# A nanobody against UPF0147 protein MK1586

The site on UPF0147 protein MK1586, from Methanopyrus kandleri, posed a problem of mixed chemistry. Its largely helical surface set small and aliphatic side chains among glutamines, threonines and charged residues, so a binder had to cover nonpolar patches while accommodating their polar neighbours. Every structure and binding effect described here is a computational prediction, not a measurement.

Target sequence: MSEARQQSSSEGGGDLSDYEEKFEQCCTLLEQRIIQDDQIPRNVRRAAKQAIEALKEEGQSPGVRASTAISTLEEVVNDQNTPEYARTVLLQVIATLEQVKDEV

Starting nanobody (VHH): QVQLQESGGGLVQPGGSLRLSCAASGSTFSIYNVGWYRQAPGKQREPVAISLSDGGTAYAEPVKGRFTISRDNAQNKVYLQMNSLKPEDTAVYYCWLLDDSTNTLSWGQGTQVTVSS

This is the structural model for those sequences.
Amino acid sequence: MSEARQQSSSEGGGDLSDYEEKFEQCCTLLEQRIIQDDQIPRNVRRAAKQAIEALKEEGQSPGVRASTAISTLEEVVNDQNTPEYARTVLLQVIATLEQVKDEV
Amino acid sequence: QVQLQESGGGLVQPGGSLRLSCAASGSTFSIYNVGWYRQAPGKQREPVAISLSDGGTAYAEPVKGRFTISRDNAQNKVYLQMNSLKPEDTAVYYCWLLDDSTNTLSWGQGTQVTVSS
Repeated sequence: MSEARQQSSSEGGGDLSDYEEKFEQCCTLLEQRIIQDDQIPRNVRRAAKQAIEALKEEGQSPGVRASTAISTLEEVVNDQNTPEYARTVLLQVIATLEQVKDEV
Repeated sequence: QVQLQESGGGLVQPGGSLRLSCAASGSTFSIYNVGWYRQAPGKQREPVAISLSDGGTAYAEPVKGRFTISRDNAQNKVYLQMNSLKPEDTAVYYCWLLDDSTNTLSWGQGTQVTVSS
């Protein structure tokens, strides 16, 4: 029926700083693995920068920040010209952000 | 070193279902991000699904709503339930695991899925 949480989820907290930690992890991955790698196409690196900007937009709710970043990244993760390595990093970021979107 | 073994592939008609399994040995599965890639003939490997160690999941757009990744950490297994299969899903499917202590991906040998009438 519901796919909300699997059994052993240990993250049933309501720790507000939890989403901030996830956002920081995502920004670090995008910066270090995508933006700073000149081998990755410019459109992919630009999408990563836009996602970071969305995640840092403190005037928006965490759910909106996560959703905006996800939408931005999905456009490039689905693009056939995006390298395999970049798509794997982007998918990891998306999976992390989906957790925030679902929790708020 | 973690070793991965995929199983469950085969020949299925369009609209059918298959369930892939991946068994891990040599380490504790629960601390890893794991997932599935696939490679169709003549194409680059592409991501299919990921399951994060903390419970997050994501899917590639072509399989959203049709495929479900799950894991059983107690048995060191990850699964891919594939429903509503299409000829475009024909590929070798690889289980992978990210070992963040070595910052490397471990790959299985792959299992062939063929969707054909």

Numbering runs sequentially along each chain, without an antibody scheme. Substitutions always refer to the binder, and each step was made on and compared with the baseline, the best design up to that point.

In the starting model, the binder's I50, L52 and A58 in CDR2 lay along the target helix bearing L91, Q92, I94, A95 and T96. Framework residues R45 and K64 formed salt bridges with target E84 and E74, while W96 in CDR3 rested on target T88.

## Step 1: I31L, G56H, L98W, L105D

With these four substitutions, the binder was expected to bind far less tightly. Binder I31 and L105 had lacked stable contacts, G56 had grazed target A95 and Q99, and L98 had grazed target Q92. The variant could not be placed reliably. Large rings at two close approaches may have crowded the interface, but no single cause was isolated. The starting design remained the baseline.

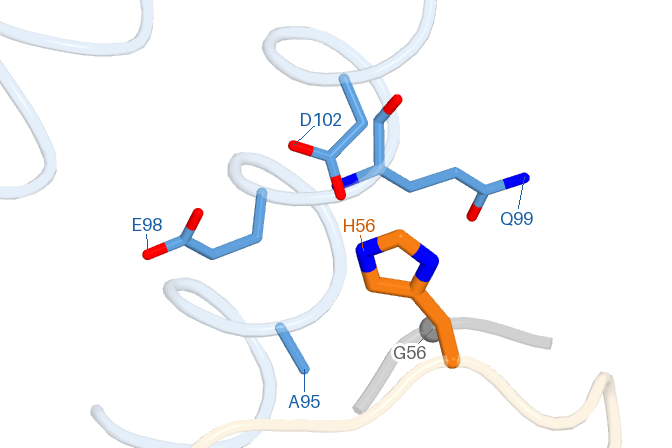
G56H near target A95, E98 and Q99, with the old side chain in gray, the new one in orange and target residues in blue. The close-ups each come from a single predicted structure, whose polar contacts are dashed; the text follows the consensus of the predictions, so the two can differ.

## Step 2: G55Q, Y59N, N103W

The predicted outcome of this trio was a less stable complex. Binder G55 had skimmed target Q99, Y59 had made no lasting contact, and N103 had hydrogen-bonded to target R33. Tryptophan lacks asparagine's side-chain oxygen to accept such a bond, a possible cost, though no dependable pose emerged to confirm it. All three were dropped.

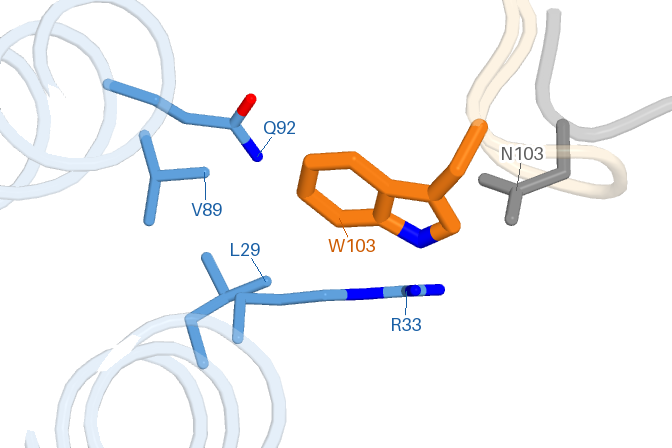
N103W with target L29, R33, V89 and Q92.

## Step 3: I50H, T57W, L98T

The modelled effect on the binder's hold was a much looser grip. Binder I50 had packed against target L91 and Q92, whereas T57 and L98 had only brushed the surface. The variant's position was uncertain. A polar histidine plausibly covered L91 less well than isoleucine, although the other substitutions could also have contributed. The baseline stood.

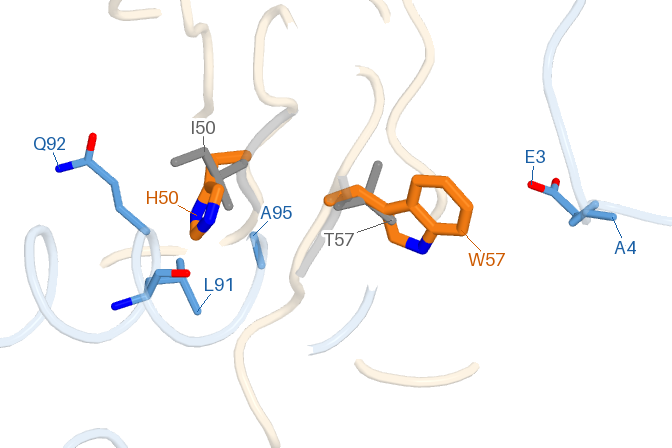
I50H and T57W laid onto the earlier design's pose, with target L91, Q92 and A95.

## Step 4: S53P, D54N, D100A

With this set, the binder was expected to bind more tightly. Binder positions 53 and 100 had no persistent contact before or after, and N54 kept the hydrogen bond that D54 had made to target Q99, so the contacts did not explain the gain. Proline may have stiffened CDR2, or losing two negative charges may have suited an acidic target. All three entered the baseline.

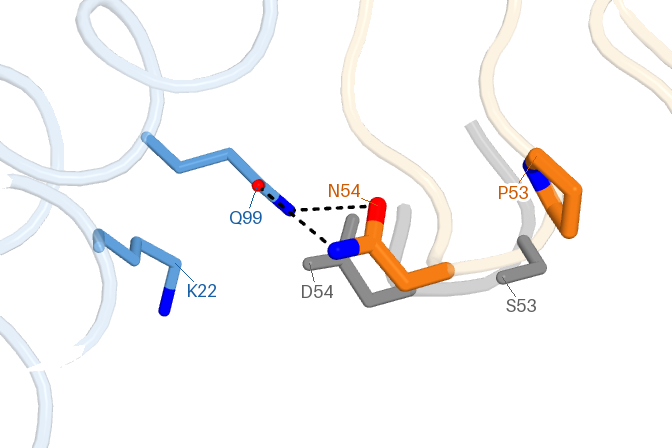
D54N and S53P with target K22 and Q99.

## Step 5: A58L

A58L was predicted to destabilize the complex greatly. The baseline's alanine sat against target I94 and A95, while leucine met L91 and I94 instead. Binder Y37 gained a hydrogen bond to target T88, but the salt bridge from binder K64 to target E74 disappeared. The larger side chain probably disturbed a close fit against the helix. Alanine stayed.

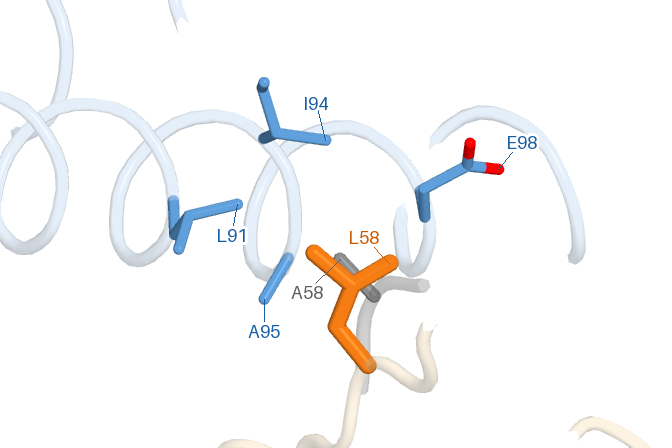
A58L with target L91, I94, A95 and E98.

## Step 6: L98F

L98F tightened the binder's computed hold. In the baseline, this CDR3 leucine had only just reached target T88, but phenylalanine packed against both T88 and V89. Its broad, flat ring seemed well suited to covering their methyl groups. As the only substitution, it could take the credit, and F98 was carried forward.

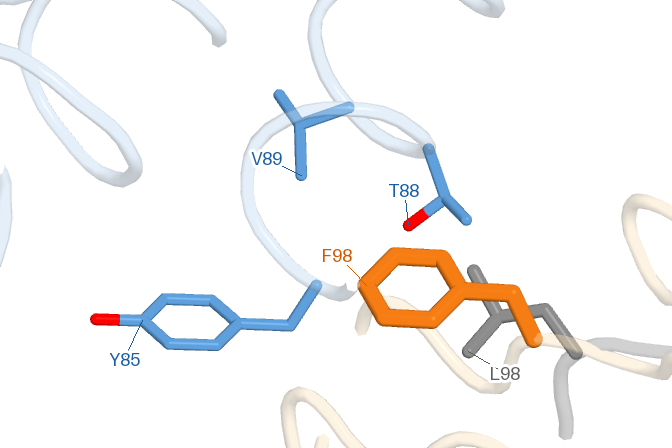
L98F with target Y85, T88 and V89.

## Step 7: P53S, N54D, F98L, A100S

With these substitutions, the binder was expected to bind much more weakly. They restored the starting sequence everywhere but position 100. Binder L98 merely grazed target Q92 where F98 had covered T88 and V89, and S100 lacked the backbone hydrogen bond that A100 now made to target R33. Position 54 still bonded to target Q99. New contacts from binder Y37 and R45 around target E84 and T88 evidently did not compensate, and the baseline was retained.

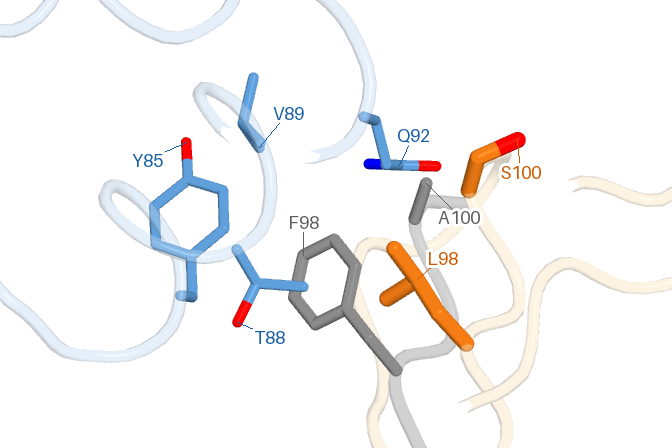
F98L and A100S with target Y85, T88, V89 and Q92.

## Step 8: S101W

The computed outcome of S101W was a destabilized complex. The serine had lightly touched target R33, whereas tryptophan reached T28 and L29, an apparently suitable surface for its ring. However, binder F98 lost its packing on target V89. In this setting the new contact may have come at the expense of an existing one. The substitution was not kept.

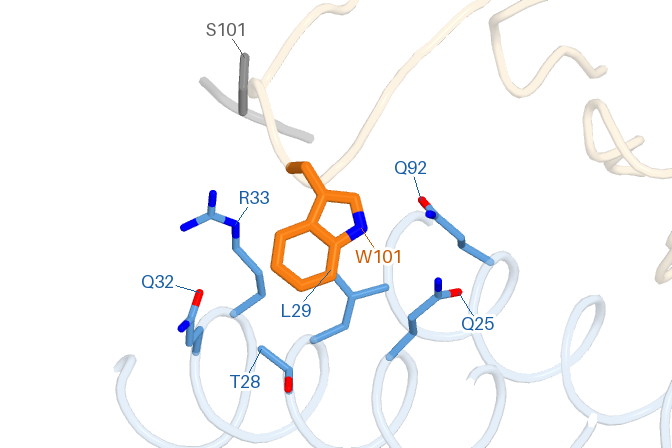
S101W with target Q25, T28, L29, Q32, R33 and Q92.

## Step 9: L52I, G56A, F98I

These three substitutions left the predicted hold far looser. Binder L52 had spanned target Q92, A95 and T96, G56 had sat just beside A95 and Q99, and F98 had covered T88 and V89. No trustworthy pose was found. The replacements were all nonpolar, suggesting that shape mattered as well as hydrophobicity. The baseline was unchanged.

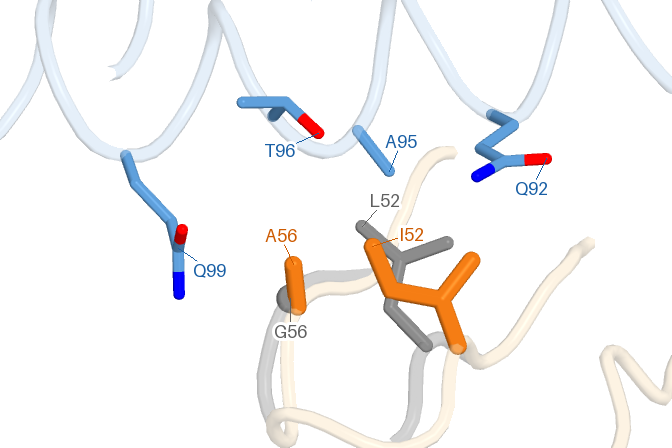
L52I and G56A with target Q92, A95, T96 and Q99.

## Step 10: N33K, I50V, G55H, F98Y

With this group, the binder was expected to bind far less tightly. Binder N33 had hydrogen-bonded to target Q92, I50 had lain against L91 and Q92, G55 near Q99, and F98 on T88 and V89. The variant had no well-defined placement. A long, charged lysine or a shortened side chain at 50 could have upset the fit around Q92, but blame could not be assigned. None was adopted.

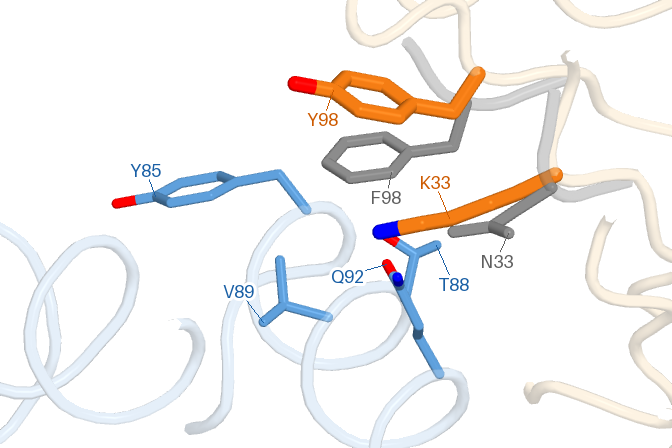
F98Y and N33K laid onto the earlier design's pose, with target Y85, T88, V89 and Q92.

## Step 11: G55A, T57S, F98H, S101R

This combination was predicted to destabilize the complex severely. Binder positions 55, 57 and 101 remained marginal contacts, near target Q99, A95 and R33 respectively. H98 still packed on target T88 but no longer on V89. A smaller, more polar ring was a likely liability, and R101 also put a positive charge beside target R33. The baseline held.

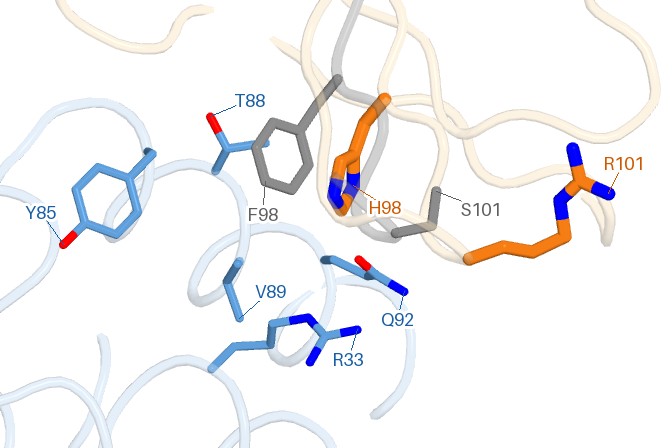
F98H and S101R with target R33, Y85, T88, V89 and Q92.

## Step 12: T57N, F98L, L105K

The modelled hold became much looser with these substitutions. Binder T57 had been peripheral, but F98 had packed on target T88 and V89, and L105 in this baseline on E84 and T88. Both nonpolar neighbours of T88 were thus altered together, which perhaps outweighed any attraction between lysine and E84. The pose was too uncertain to tell, and the set was discarded.

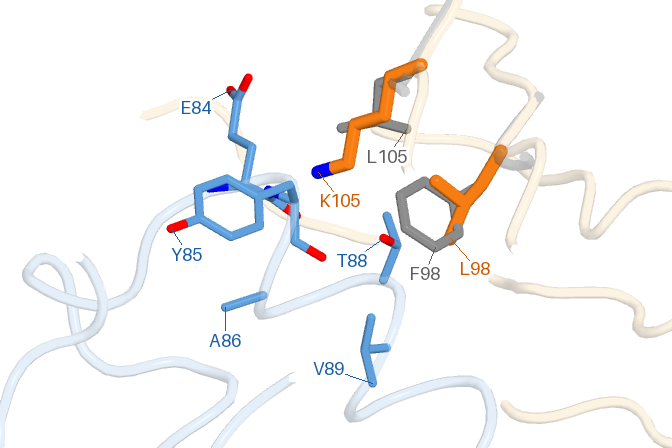
L105K and F98L laid onto the earlier design's pose, with target E84, Y85, T88 and V89.

## Step 13: I50E, L52F, N54S, G55D

With these CDR2 substitutions, the binder was expected to bind far more weakly. Binder I50 and L52 had covered the helix from target L91 to T96, with N54 bonded to Q99 and G55 close by. No reliable complex was obtained. Burying glutamate against target L91 would be costly, and two added acids may have repelled the acidic target. The baseline was kept.

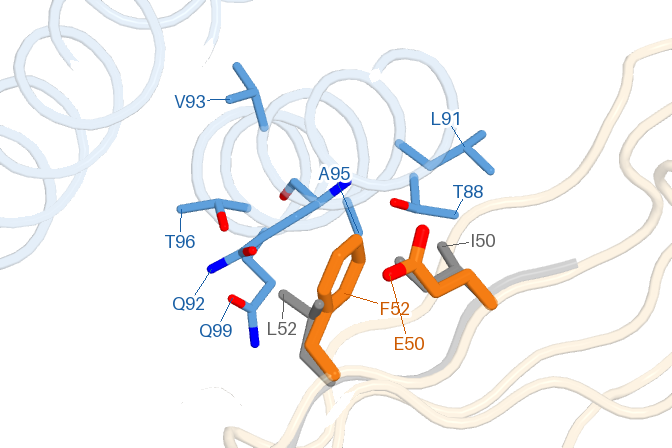
L52F and I50E laid onto the earlier design's pose, with target L91, Q92, A95, T96 and Q99.

## Step 14: L52Q, G55E, A58S, N103R

The predicted outcome was a far less stable complex. Binder L52 and A58 had both packed on target A95, while G55 and N103 had only skimmed target Q99 and Y85. The variant could not be positioned with confidence. Polar groups on both sides of A95 may have spoiled a nonpolar contact. Nothing was carried forward.

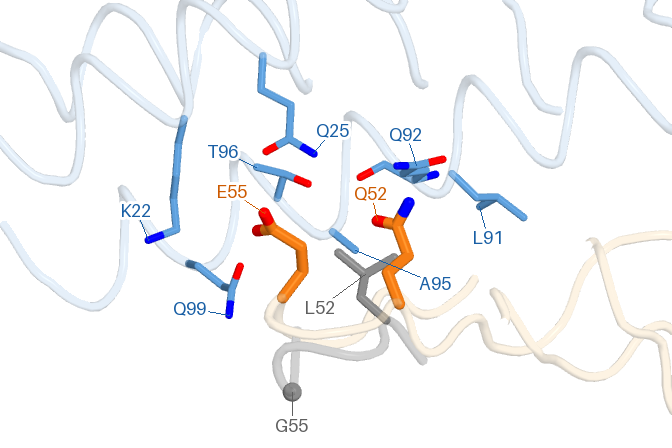
L52Q and G55E laid onto the earlier design's pose, with target L91, Q92, A95, T96 and Q99.

## Step 15: L52V

L52V made the computed hold much looser. Valine kept the contacts with target Q92 and A95 but fell short of T96. Binder P47 gained packing on target R87, and N54 a backbone hydrogen bond to target Q99, yet neither apparently offset the shorter reach in this pose. Leucine remained in the baseline.

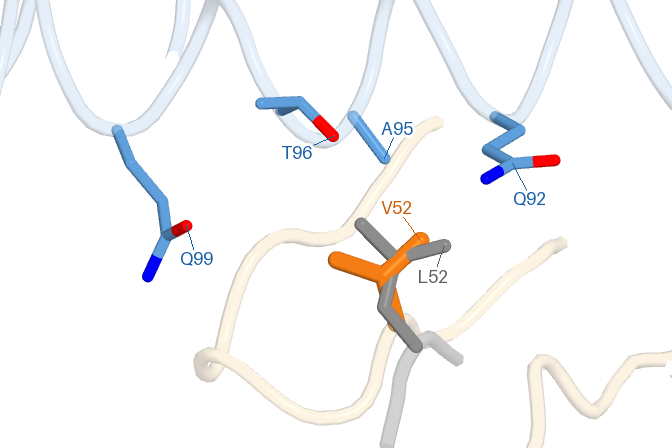
L52V with target Q92, A95, T96 and Q99.

## Step 16: L52V, N54H, W96N, S101W

With these four substitutions, the binder was expected to bind far more tightly. The pose shifted. Binder V52 packed only on target A95, H54 bonded to Q99 through its backbone, and N96 gave up the tryptophan's contact with T88. W101 lay on target T28 and L29 and added a backbone hydrogen bond to R33.

In the framework, Y37 and R45 gained packing on target E84, and Y37 bonded to T88. Losses included the hydrogen bonds from binder N33 to target Q92 and from the R45 backbone to target R87.

L52V and S101W had each been unfavorable alone, so the gain depended on context. Removing the bulky W96 may have let the binder settle where both fitted, but neither W96N nor N54H was tested separately. All four joined the baseline.

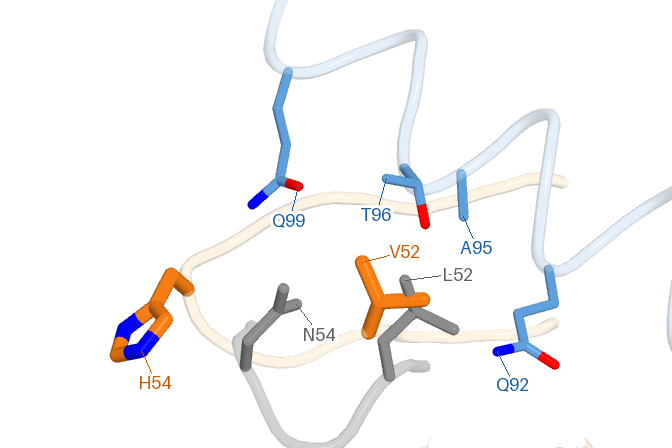
L52V and N54H with target Q92, A95, T96 and Q99.

## Step 17: V52S, H54Y, T57I, F98H

This set was predicted to destabilize the complex greatly. Binder V52 had packed on target A95 and F98 on T88 and Q92, while H54 had bonded to Q99 and T57 had been marginal. No convincing pose remained. Greater polarity at 52 and 98 plausibly weakened two packing sites at once. The baseline did not change.

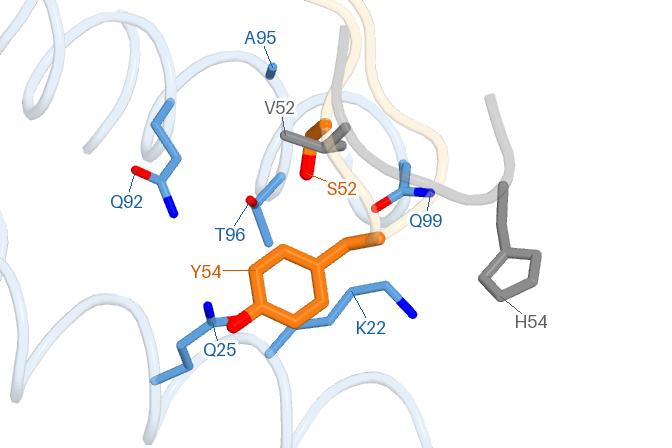
H54Y and V52S laid onto the earlier design's pose, with target Q92, A95, T96 and Q99.

## The resulting design

The best design came from step 16 and carried L52V, S53P, D54H, W96N, L98F, D100A and S101W. It had a confidently modelled interface and was predicted to bind far more tightly than the start.

Final sequence: QVQLQESGGGLVQPGGSLRLSCAASGSTFSIYNVGWYRQAPGKQREPVAISVPHGGTAYAEPVKGRFTISRDNAQNKVYLQMNSLKPEDTAVYYCNLFDAWTNTLSWGQGTQVTVSS

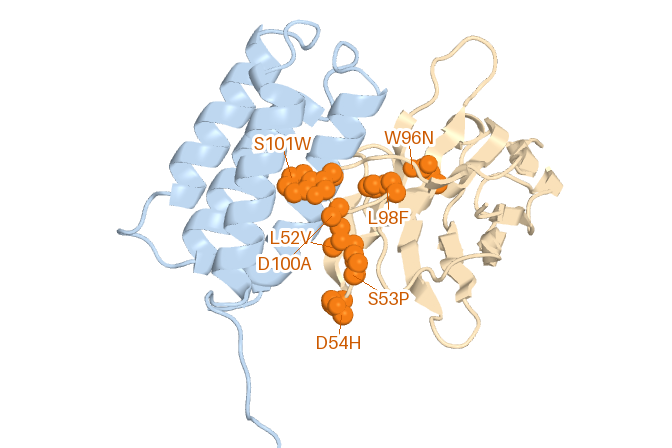
The whole final complex, with the target in pale blue, the binder in pale orange and side chains that differ from the start as orange spheres.

## What the target wants from a binder

The predictions favored close nonpolar packing on target L91, I94 and A95, supplied by binder P47, I50, a small A58 and an aliphatic residue at 52. Leucine beat valine at 52 in the earlier pose, and valine succeeded only within the step 16 combination. In CDR3, phenylalanine at 98 over target T88 was the one substitution shown to help alone. W101 on target T28 and L29 was likewise favored only in that combination, with H54 and N96.

Polar contacts framed this core. Binder R45, E46 and K64 formed salt bridges with target E84, R87 and E74, and Y37 hydrogen-bonded to target T88. The backbone at 53 and 54 engaged target Q99, while A100 and T102 bonded to target Q92.

The predictions argued against leucine at 58 and, less directly, against polar or charged residues at 50 and 52, replacing F98, or replacing G55 and G56. Those latter warnings came from grouped substitutions, so they marked risks rather than individual effects.